# A nanobody interface with a DUF6482 family protein

## The starting design

The starting design is a 121-residue nanobody modelled against a DUF6482 family protein from Pseudomonas aeruginosa, where it covers several strands and their adjoining loops. All structures and outcomes here are computed, so they describe predicted binding rather than measurements.

Target sequence: MNMQDLAGRVQAGHIDALHLVSLEGGIYVLEAQMGGRAYPVEDDLGQPVSLRSVEHARQVLRGLDRVPVSLVS

Starting nanobody: QVQLVESGGGLVQAGGSLRLSCAASGFTVDDDSMWWYRQAPGKEREWVAAIAPGGDKTWYADSVKGRFTISRDNAKNTVYLQMNSLKPEDTAVYYCNVHIVESPDDVRAYWGQGTQVTVSA

A model of the two together, with the target as the first chain:
């Protein structure tokens, strides 16, 4: 799902959590937990969001404060 | 126990094809997103492809679009990476990866051991 779809699903109460998953190489991936499953969140180019820091993740997630965010490592 | 085992790597000429397999145990491949990454010598690990839970959406890095296809066989609990039109630049160790929700506060990343792909000119 892209960021716009994510925002709509958050507003509808369908998103249980967001997971910022730490991968090797200093990369973080963003996943949305919905219905017991984790779905990749896409950037504006339709690619899975790839983040280089927790601070960058906070900027990307502004306005989605209604859902808990877990840092996964 | 979650385990991922990659296979199907080998030596192939440029323009050739290989199919990689990621055999999963300890979870159902249809229930989670599944990812392929690769790492060439002296380079950072890079993302290659991903497939959504339920399998109705796939993603590819720009460098592999149109050449690689990720797929899933739920009966074998296995994810595949079909690699066509291989280039020397595709030479790397390929890894499959999954992120399992253990609890609302505990999501874990699992990796296979990797399989070597070598593409000769």
């Amino acid at each position: 799902m892209n960021m716009q779809d994510l925002a709509g699903r958050v507003q509808a109460g369908h998103i249980d959590a967001l997971h910022l998953v730490s991968l090797e190489g200093g990369i973080y991936v963003l996943e949305a937990q919905m219905g017991g499953r984790a779905y990749p969140v896409e950037d504006d180019l339709g690619q899975p969001v790839s983040l280089r820091s927790v601070e960058h993740a906070r900027q990307v997630l502004r306005g989605l404060d209604r859902v808990p965010v877990s840092l996964v490592s | 126990q979650v385990q991922l085992v990659e296979s199907g790597g080998g030596l192939v000429q440029a323009g050739g094809s290989l199919r990689l397999s990621c055999a999963a145990s300890g979870f159902t491949v249809d229930d989670d997103s599944m990812w392929w990454y690769r790492q060439a010598p002296g380079k950072e690990r890079e993302w290659v492809a991903a497939i959504a839970p339920g399998g109705d959406k796939t993603w590819y890095a720009d460098s592999v679009k149109g050449r690689f296809t990720i797929s899933r066989d739920n009966a074998k609990n296995t994810v595949y990476l079909q690699m066509n039109s291989l280039k020397p630049e595709d030479t790397a160790v390929y890894y499959c990866n999954v992120h399992i929700v253990e609890s609302p506060d505990d999501v874990r990343a699992y990796w296979g051991q990797g399989t070597q792909v070598t593409v000769s000119a």

Numbering runs sequentially along each chain and follows no antibody scheme. The binder's Trp35, in CDR1, rests against target Val29, Pro40 and Pro48, and its Trp59, in CDR2, shares those two prolines. Binder Ser33 and His99 both hydrogen-bond to target Glu31. Salt bridges join binder Asp31, Arg45 and Lys57 to target Arg37, Glu24 and Glu42, respectively. The framework also takes part, with Tyr37 and Trp111 meeting the target's Leu23.

Each round introduces one or two mutations into the baseline, the best design so far, and is judged against it.

## CDR1 and CDR2 around the target's Pro40

Round 1 changes binder Ser33 to Phe and Asn97 to Ser, and the calculation disfavors the pair. Ser33 lies against target Pro40 while bonding to Glu31, whereas Asn97 has no steady partner on the target. The variant cannot be placed reliably. A phenyl ring lacks the hydroxyl and may be too bulky here, but the two effects cannot be separated.

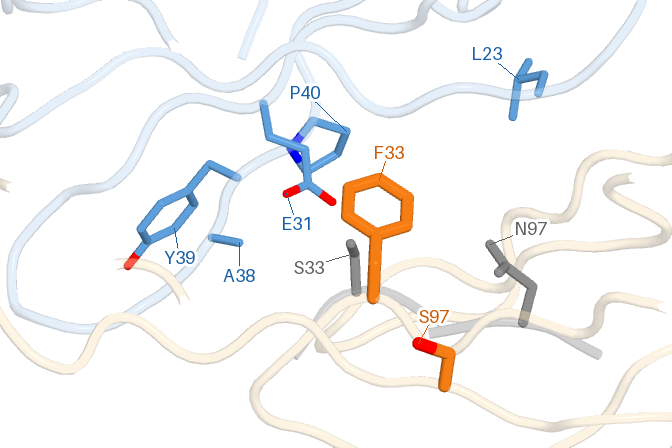
Ser33 to Phe and Asn97 to Ser near target Leu23, Glu31 and Pro40, with old side chains in gray, new ones in orange and target residues in blue. The close-ups each come from a single predicted structure, whose polar contacts are dashed; the text counts only contacts that most of the models share.

In round 2, binder Pro53 to Met with Lys57 to Asn is disfavored. In the baseline, the proline sits against target Arg37 and Tyr39, and the lysine pairs with Glu42. Methionine is more flexible than proline, and neutral asparagine cannot form a salt bridge. Either might explain why the variant's position is uncertain.

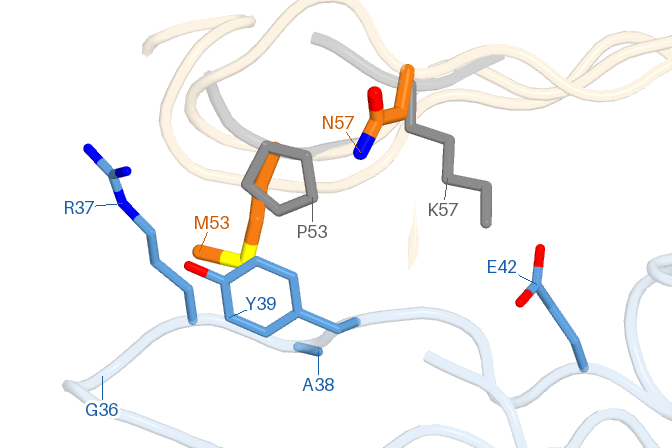
Pro53 to Met and Lys57 to Asn, laid onto the earlier design's pose beside target Arg37, Tyr39 and Glu42.

Round 3 combines binder Ser33 to Lys with Asp105 to Glu, and is also disfavored. Lysine could in principle pair with target Glu31, yet no dependable arrangement emerges. Since Asp105 only grazes target Ser70, crowding by the long lysine is the more plausible cause, though it is not tested alone.

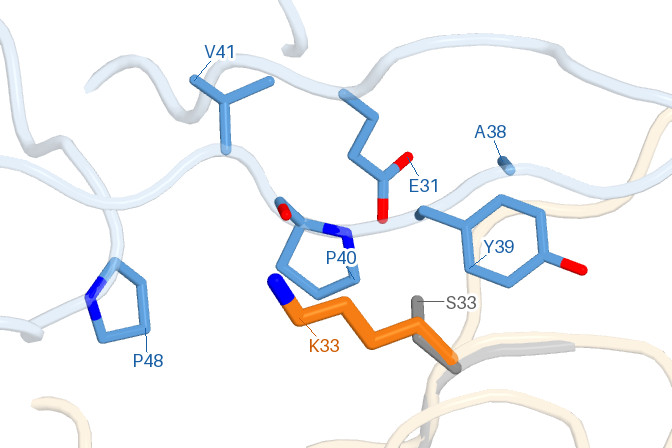
Ser33 to Lys, laid onto the earlier design's pose near target Glu31, Ala38 and Pro40.

Round 4 makes one mutation, binder Trp35 to Tyr, which the calculation disfavors. The complex is no longer modelled with confidence. Tryptophan's two fused rings span target Val29, Pro40 and Pro48, and a single ring probably covers too little of this nonpolar patch.

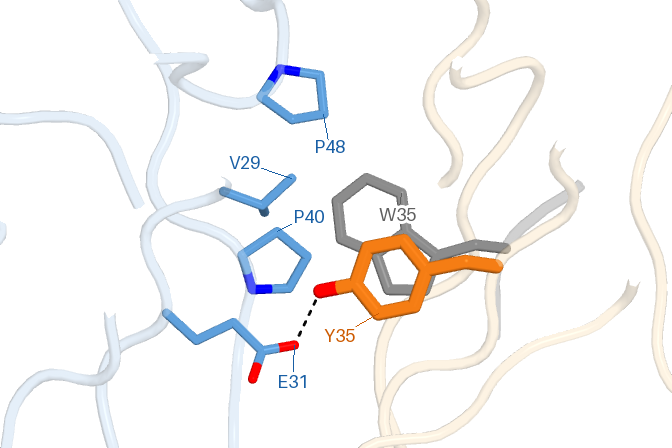
Trp35 to Tyr among target Val29, Glu31, Pro40 and Pro48.

## CDR3 and the tryptophans along the target's strands

Binder Ala109 to Gln, in round 5, is strongly favored. Alanine makes no lasting contact, but glutamine reaches target Val21 and Ser73 and hydrogen-bonds to the backbone of Ser22. Binder Val101 also gains contact with target Gly36 and Arg37. An amide on a longer side chain suits exposed strand backbone, and may help anchor CDR3. Gln109 enters the baseline.

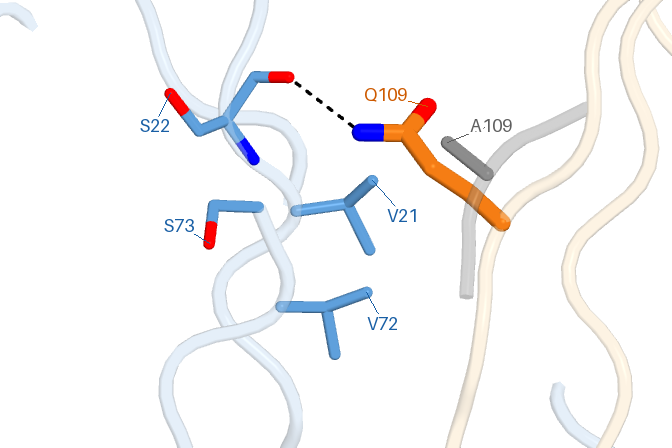
Ala109 to Gln beside target Val21, Ser22, Val72 and Ser73.

Round 6 pairs binder Trp35 to Ile with Gln109 to His, and is strongly disfavored. The variant has no trustworthy placement. Isoleucine offers much less surface to the target's prolines, and histidine may not reproduce glutamine's bond to target Ser22. With both changed, the cost of histidine itself is unknown.

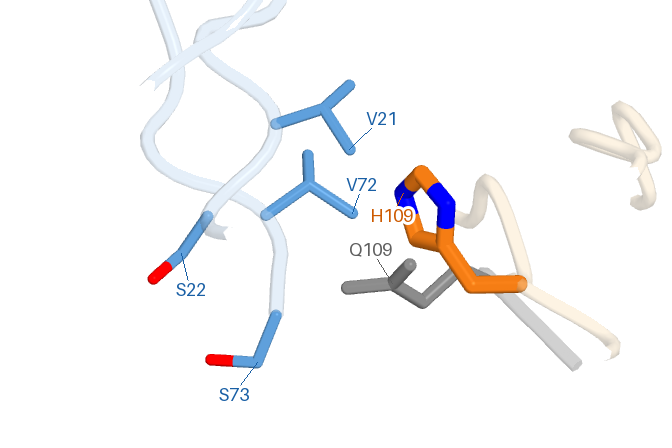
Gln109 to His near target Val21, Ser22, Val72 and Ser73.

In round 7, binder Trp35 to Thr with Val107 to Ile is heavily disfavored, and the binding geometry is again unresolved. Val107 contacts target His19 and Val72, and isoleucine adds only one carbon. The loss of tryptophan is the likelier cause, given that even tyrosine is disfavored at that position.

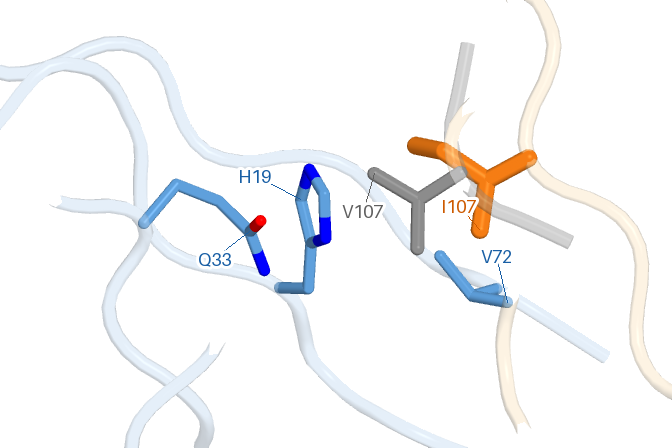
Val107 to Ile near target His19, Gln33 and Val72.

Round 8 changes binder His99 to Lys, which the calculation disfavors. Lysine keeps the contacts with target Val21 and Glu31 and turns the hydrogen bond into a salt bridge. Its neighbors adjust: binder Ser33 trades target Glu31 for the Ala38 backbone, Trp35 bonds to Glu31, and Val101 leaves Ala38. The contacts do not clearly explain the loss, although the compact histidine ring may fit better than a flexible chain.

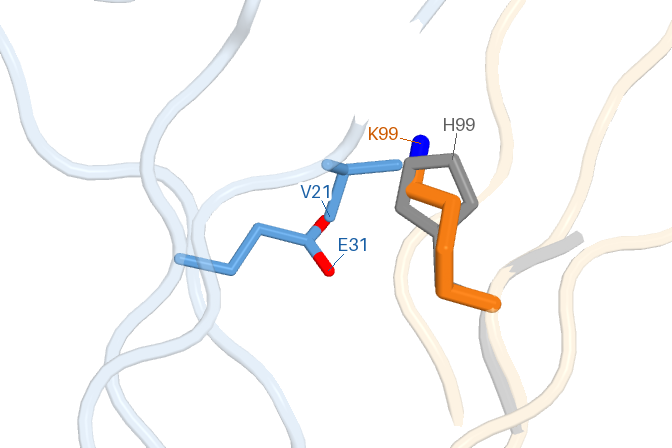
His99 to Lys beside target Val21 and Glu31.

Binder Trp35 to Tyr and Trp59 to Val, together in round 9, are strongly disfavored. Baseline Trp59 lies along target Pro40, Glu42, Gln47 and Pro48, with hydrogen bonds to Glu42 and the Gly46 backbone. Valine has neither that breadth nor a polar side chain. The variant cannot be positioned with any certainty, but Tyr35 alone already has that effect, so valine's share is unclear.

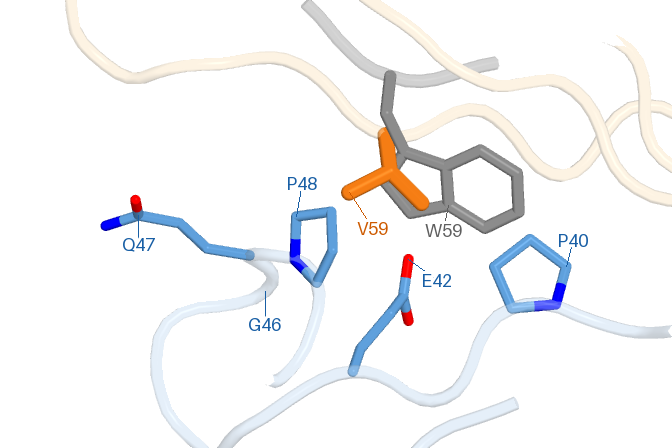
Trp59 to Val near target Pro40, Glu42, Gly46, Gln47 and Pro48.

The calculation disfavors round 10, binder His99 to Thr. Threonine still hydrogen-bonds to target Glu31 but no longer nestles against it or Val21, and binder Ser33, Trp35 and Val101 shift their contacts as they do with lysine. The hydrogen bond alone therefore seems insufficient, and histidine's shape appears to matter too.

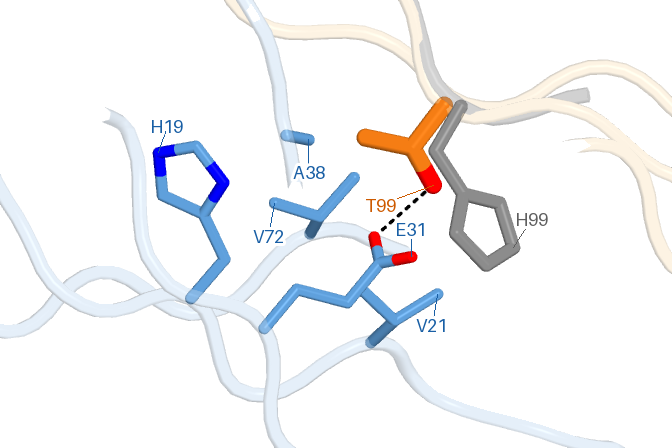
His99 to Thr near target His19, Val21 and Glu31.

## The CDR3 tip and the positions around the target's Glu31

Round 11 introduces binder Pro104 to Val, and the calculation favors it. Proline only brushes target Ala17, His19 and Gln33, whereas the valine residue bonds to Gln33 through its backbone. Removing the proline ring may let the loop settle more comfortably, though one new contact does not establish the cause. Val104 is carried forward.

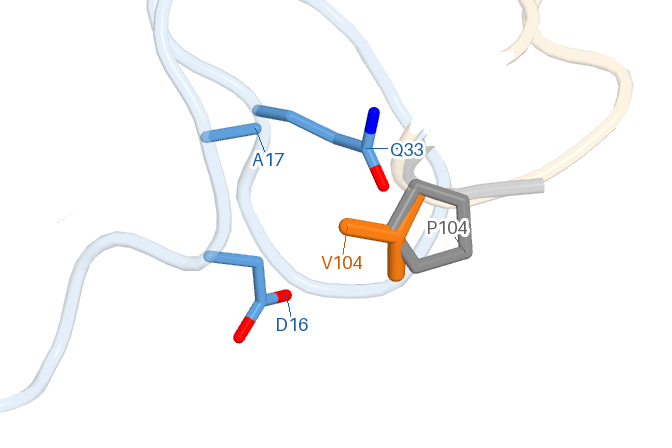
Pro104 to Val beside target Asp16, Ala17 and Gln33.

Binder Ser33 to Thr, in round 12, is neither favored nor disfavored. Threonine stays against target Pro40 and bonds to the Ala38 backbone instead of Glu31. Binder Asp31 gains a backbone bond to target Arg37, while binder Val101 and Gln109 lose some contacts. These changes appear to balance, and the baseline keeps serine.

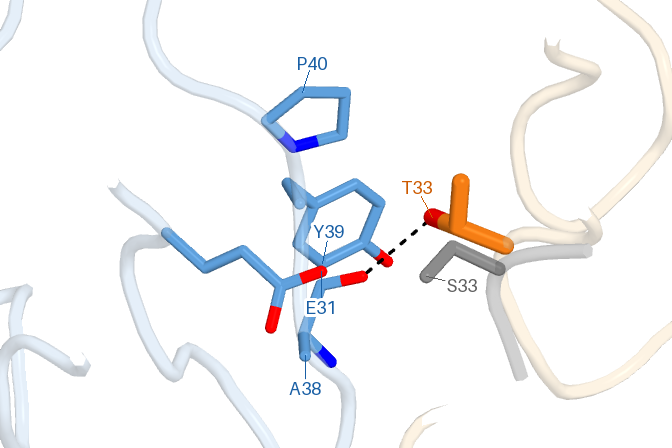
Ser33 to Thr near target Glu31, Ala38, Tyr39 and Pro40.

Round 13 repeats binder His99 to Thr, now with Val104 present, and it is strongly disfavored. Again the hydrogen bond to target Glu31 survives while the close fit against Val21 and Glu31 disappears. This time binder Gln109 also loses target Val72 and Ser73, suggesting that histidine helps hold other parts of CDR3 in place.

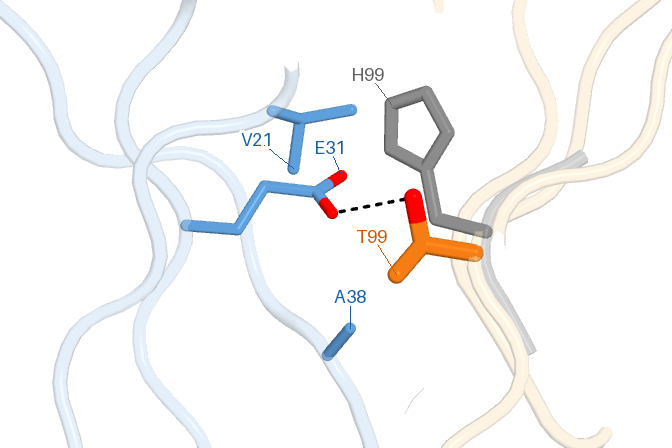
His99 to Thr beside target Val21, Glu31 and Ala38.

In round 14, binder Ser33 to Thr with Asp105 to Leu is favored. Threonine makes the same contacts as in round 12. Asp105 has no steady partner, but leucine reaches target Pro68, whose nonpolar ring suits a hydrocarbon side chain. Because Thr33 alone makes no appreciable difference on the same baseline, the gain most likely comes from Leu105. Both mutations are kept.

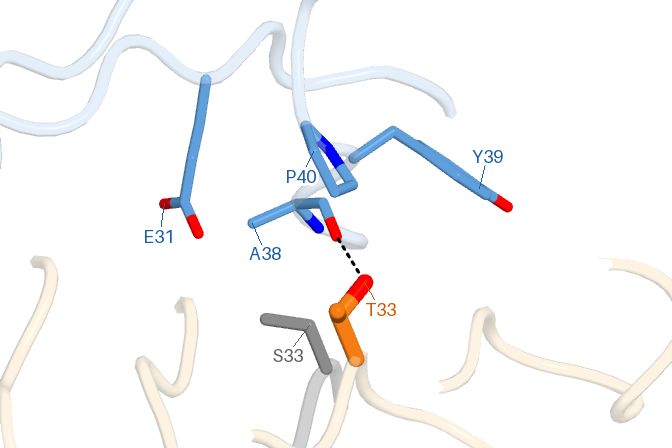
Ser33 to Thr among target Glu31, Ala38, Tyr39 and Pro40.

## The CDR3 periphery and the target's Glu42 loop

Round 15 reverts binder Val104 to Pro and Gln109 to Ala, a combination the calculation disfavors. Alanine loses the bond to target Ser22 and only skims Val72 and Ser73. Proline retains the backbone bond to target Gln33, so that bond does not require valine. The visible loss is at position 109, but either reversion may contribute.

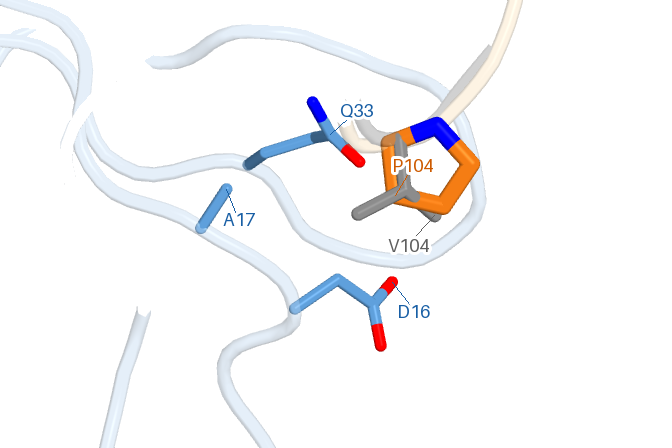
Val104 to Pro near target Asp16, Ala17 and Gln33.

Binder Trp59 to Phe, in round 16, is strongly disfavored. Phenylalanine still lies against target Pro40, Glu42 and Pro48, but the hydrogen bonds to Glu42 and the Gly46 backbone are gone. A new contact between binder Glu44 and target Gly25 does not compensate. This loop seems to need tryptophan's hydrogen-bonding ability as well as an aromatic surface.

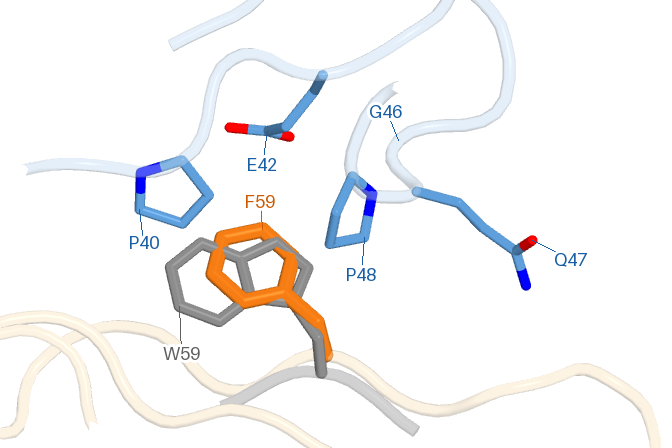
Trp59 to Phe beside target Pro40, Glu42, Gly46, Gln47 and Pro48.

## The interface as a whole

The best design is that of round 14, carrying Ser33 to Thr, Pro104 to Val, Asp105 to Leu and Ala109 to Gln. The calculation strongly favors it over the start and models its interface confidently.

Final nanobody: QVQLVESGGGLVQAGGSLRLSCAASGFTVDDDTMWWYRQAPGKEREWVAAIAPGGDKTWYADSVKGRFTISRDNAKNTVYLQMNSLKPEDTAVYYCNVHIVESVLDVRQYWGQGTQVTVSA

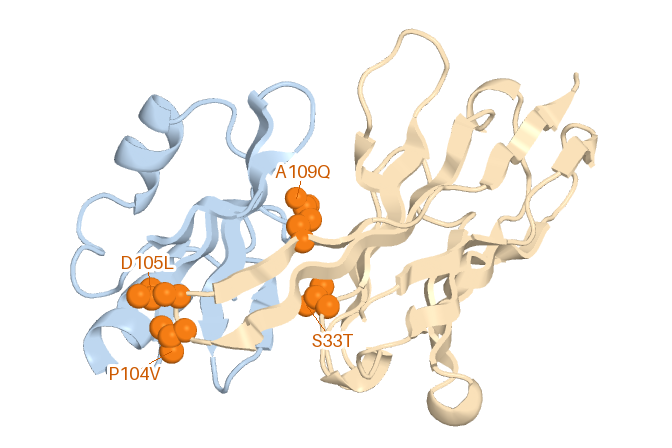
The final complex, with the target in pale blue, the binder in pale orange and side chains that differ from the start as orange spheres.

The predictions favor a binder built around Trp35 over target Val29, Pro40 and Pro48, Trp59 bonding to the target's Glu42 loop, and His99 fitted against target Val21 and Glu31. Binder position 33 accepts either small hydroxyl side chain, serine or threonine. The improvements come from CDR3: glutamine at 109 to reach the target's Ser22 backbone, valine at 104 near target Gln33, and probably leucine at 105 against target Pro68.

The predictions argue against shrinking either tryptophan, even to another aromatic, and against replacing His99 with lysine or threonine. On weaker evidence from paired mutations, they also discourage large side chains at binder position 33 and giving up binder Pro53 together with the salt bridge from Lys57 to target Glu42.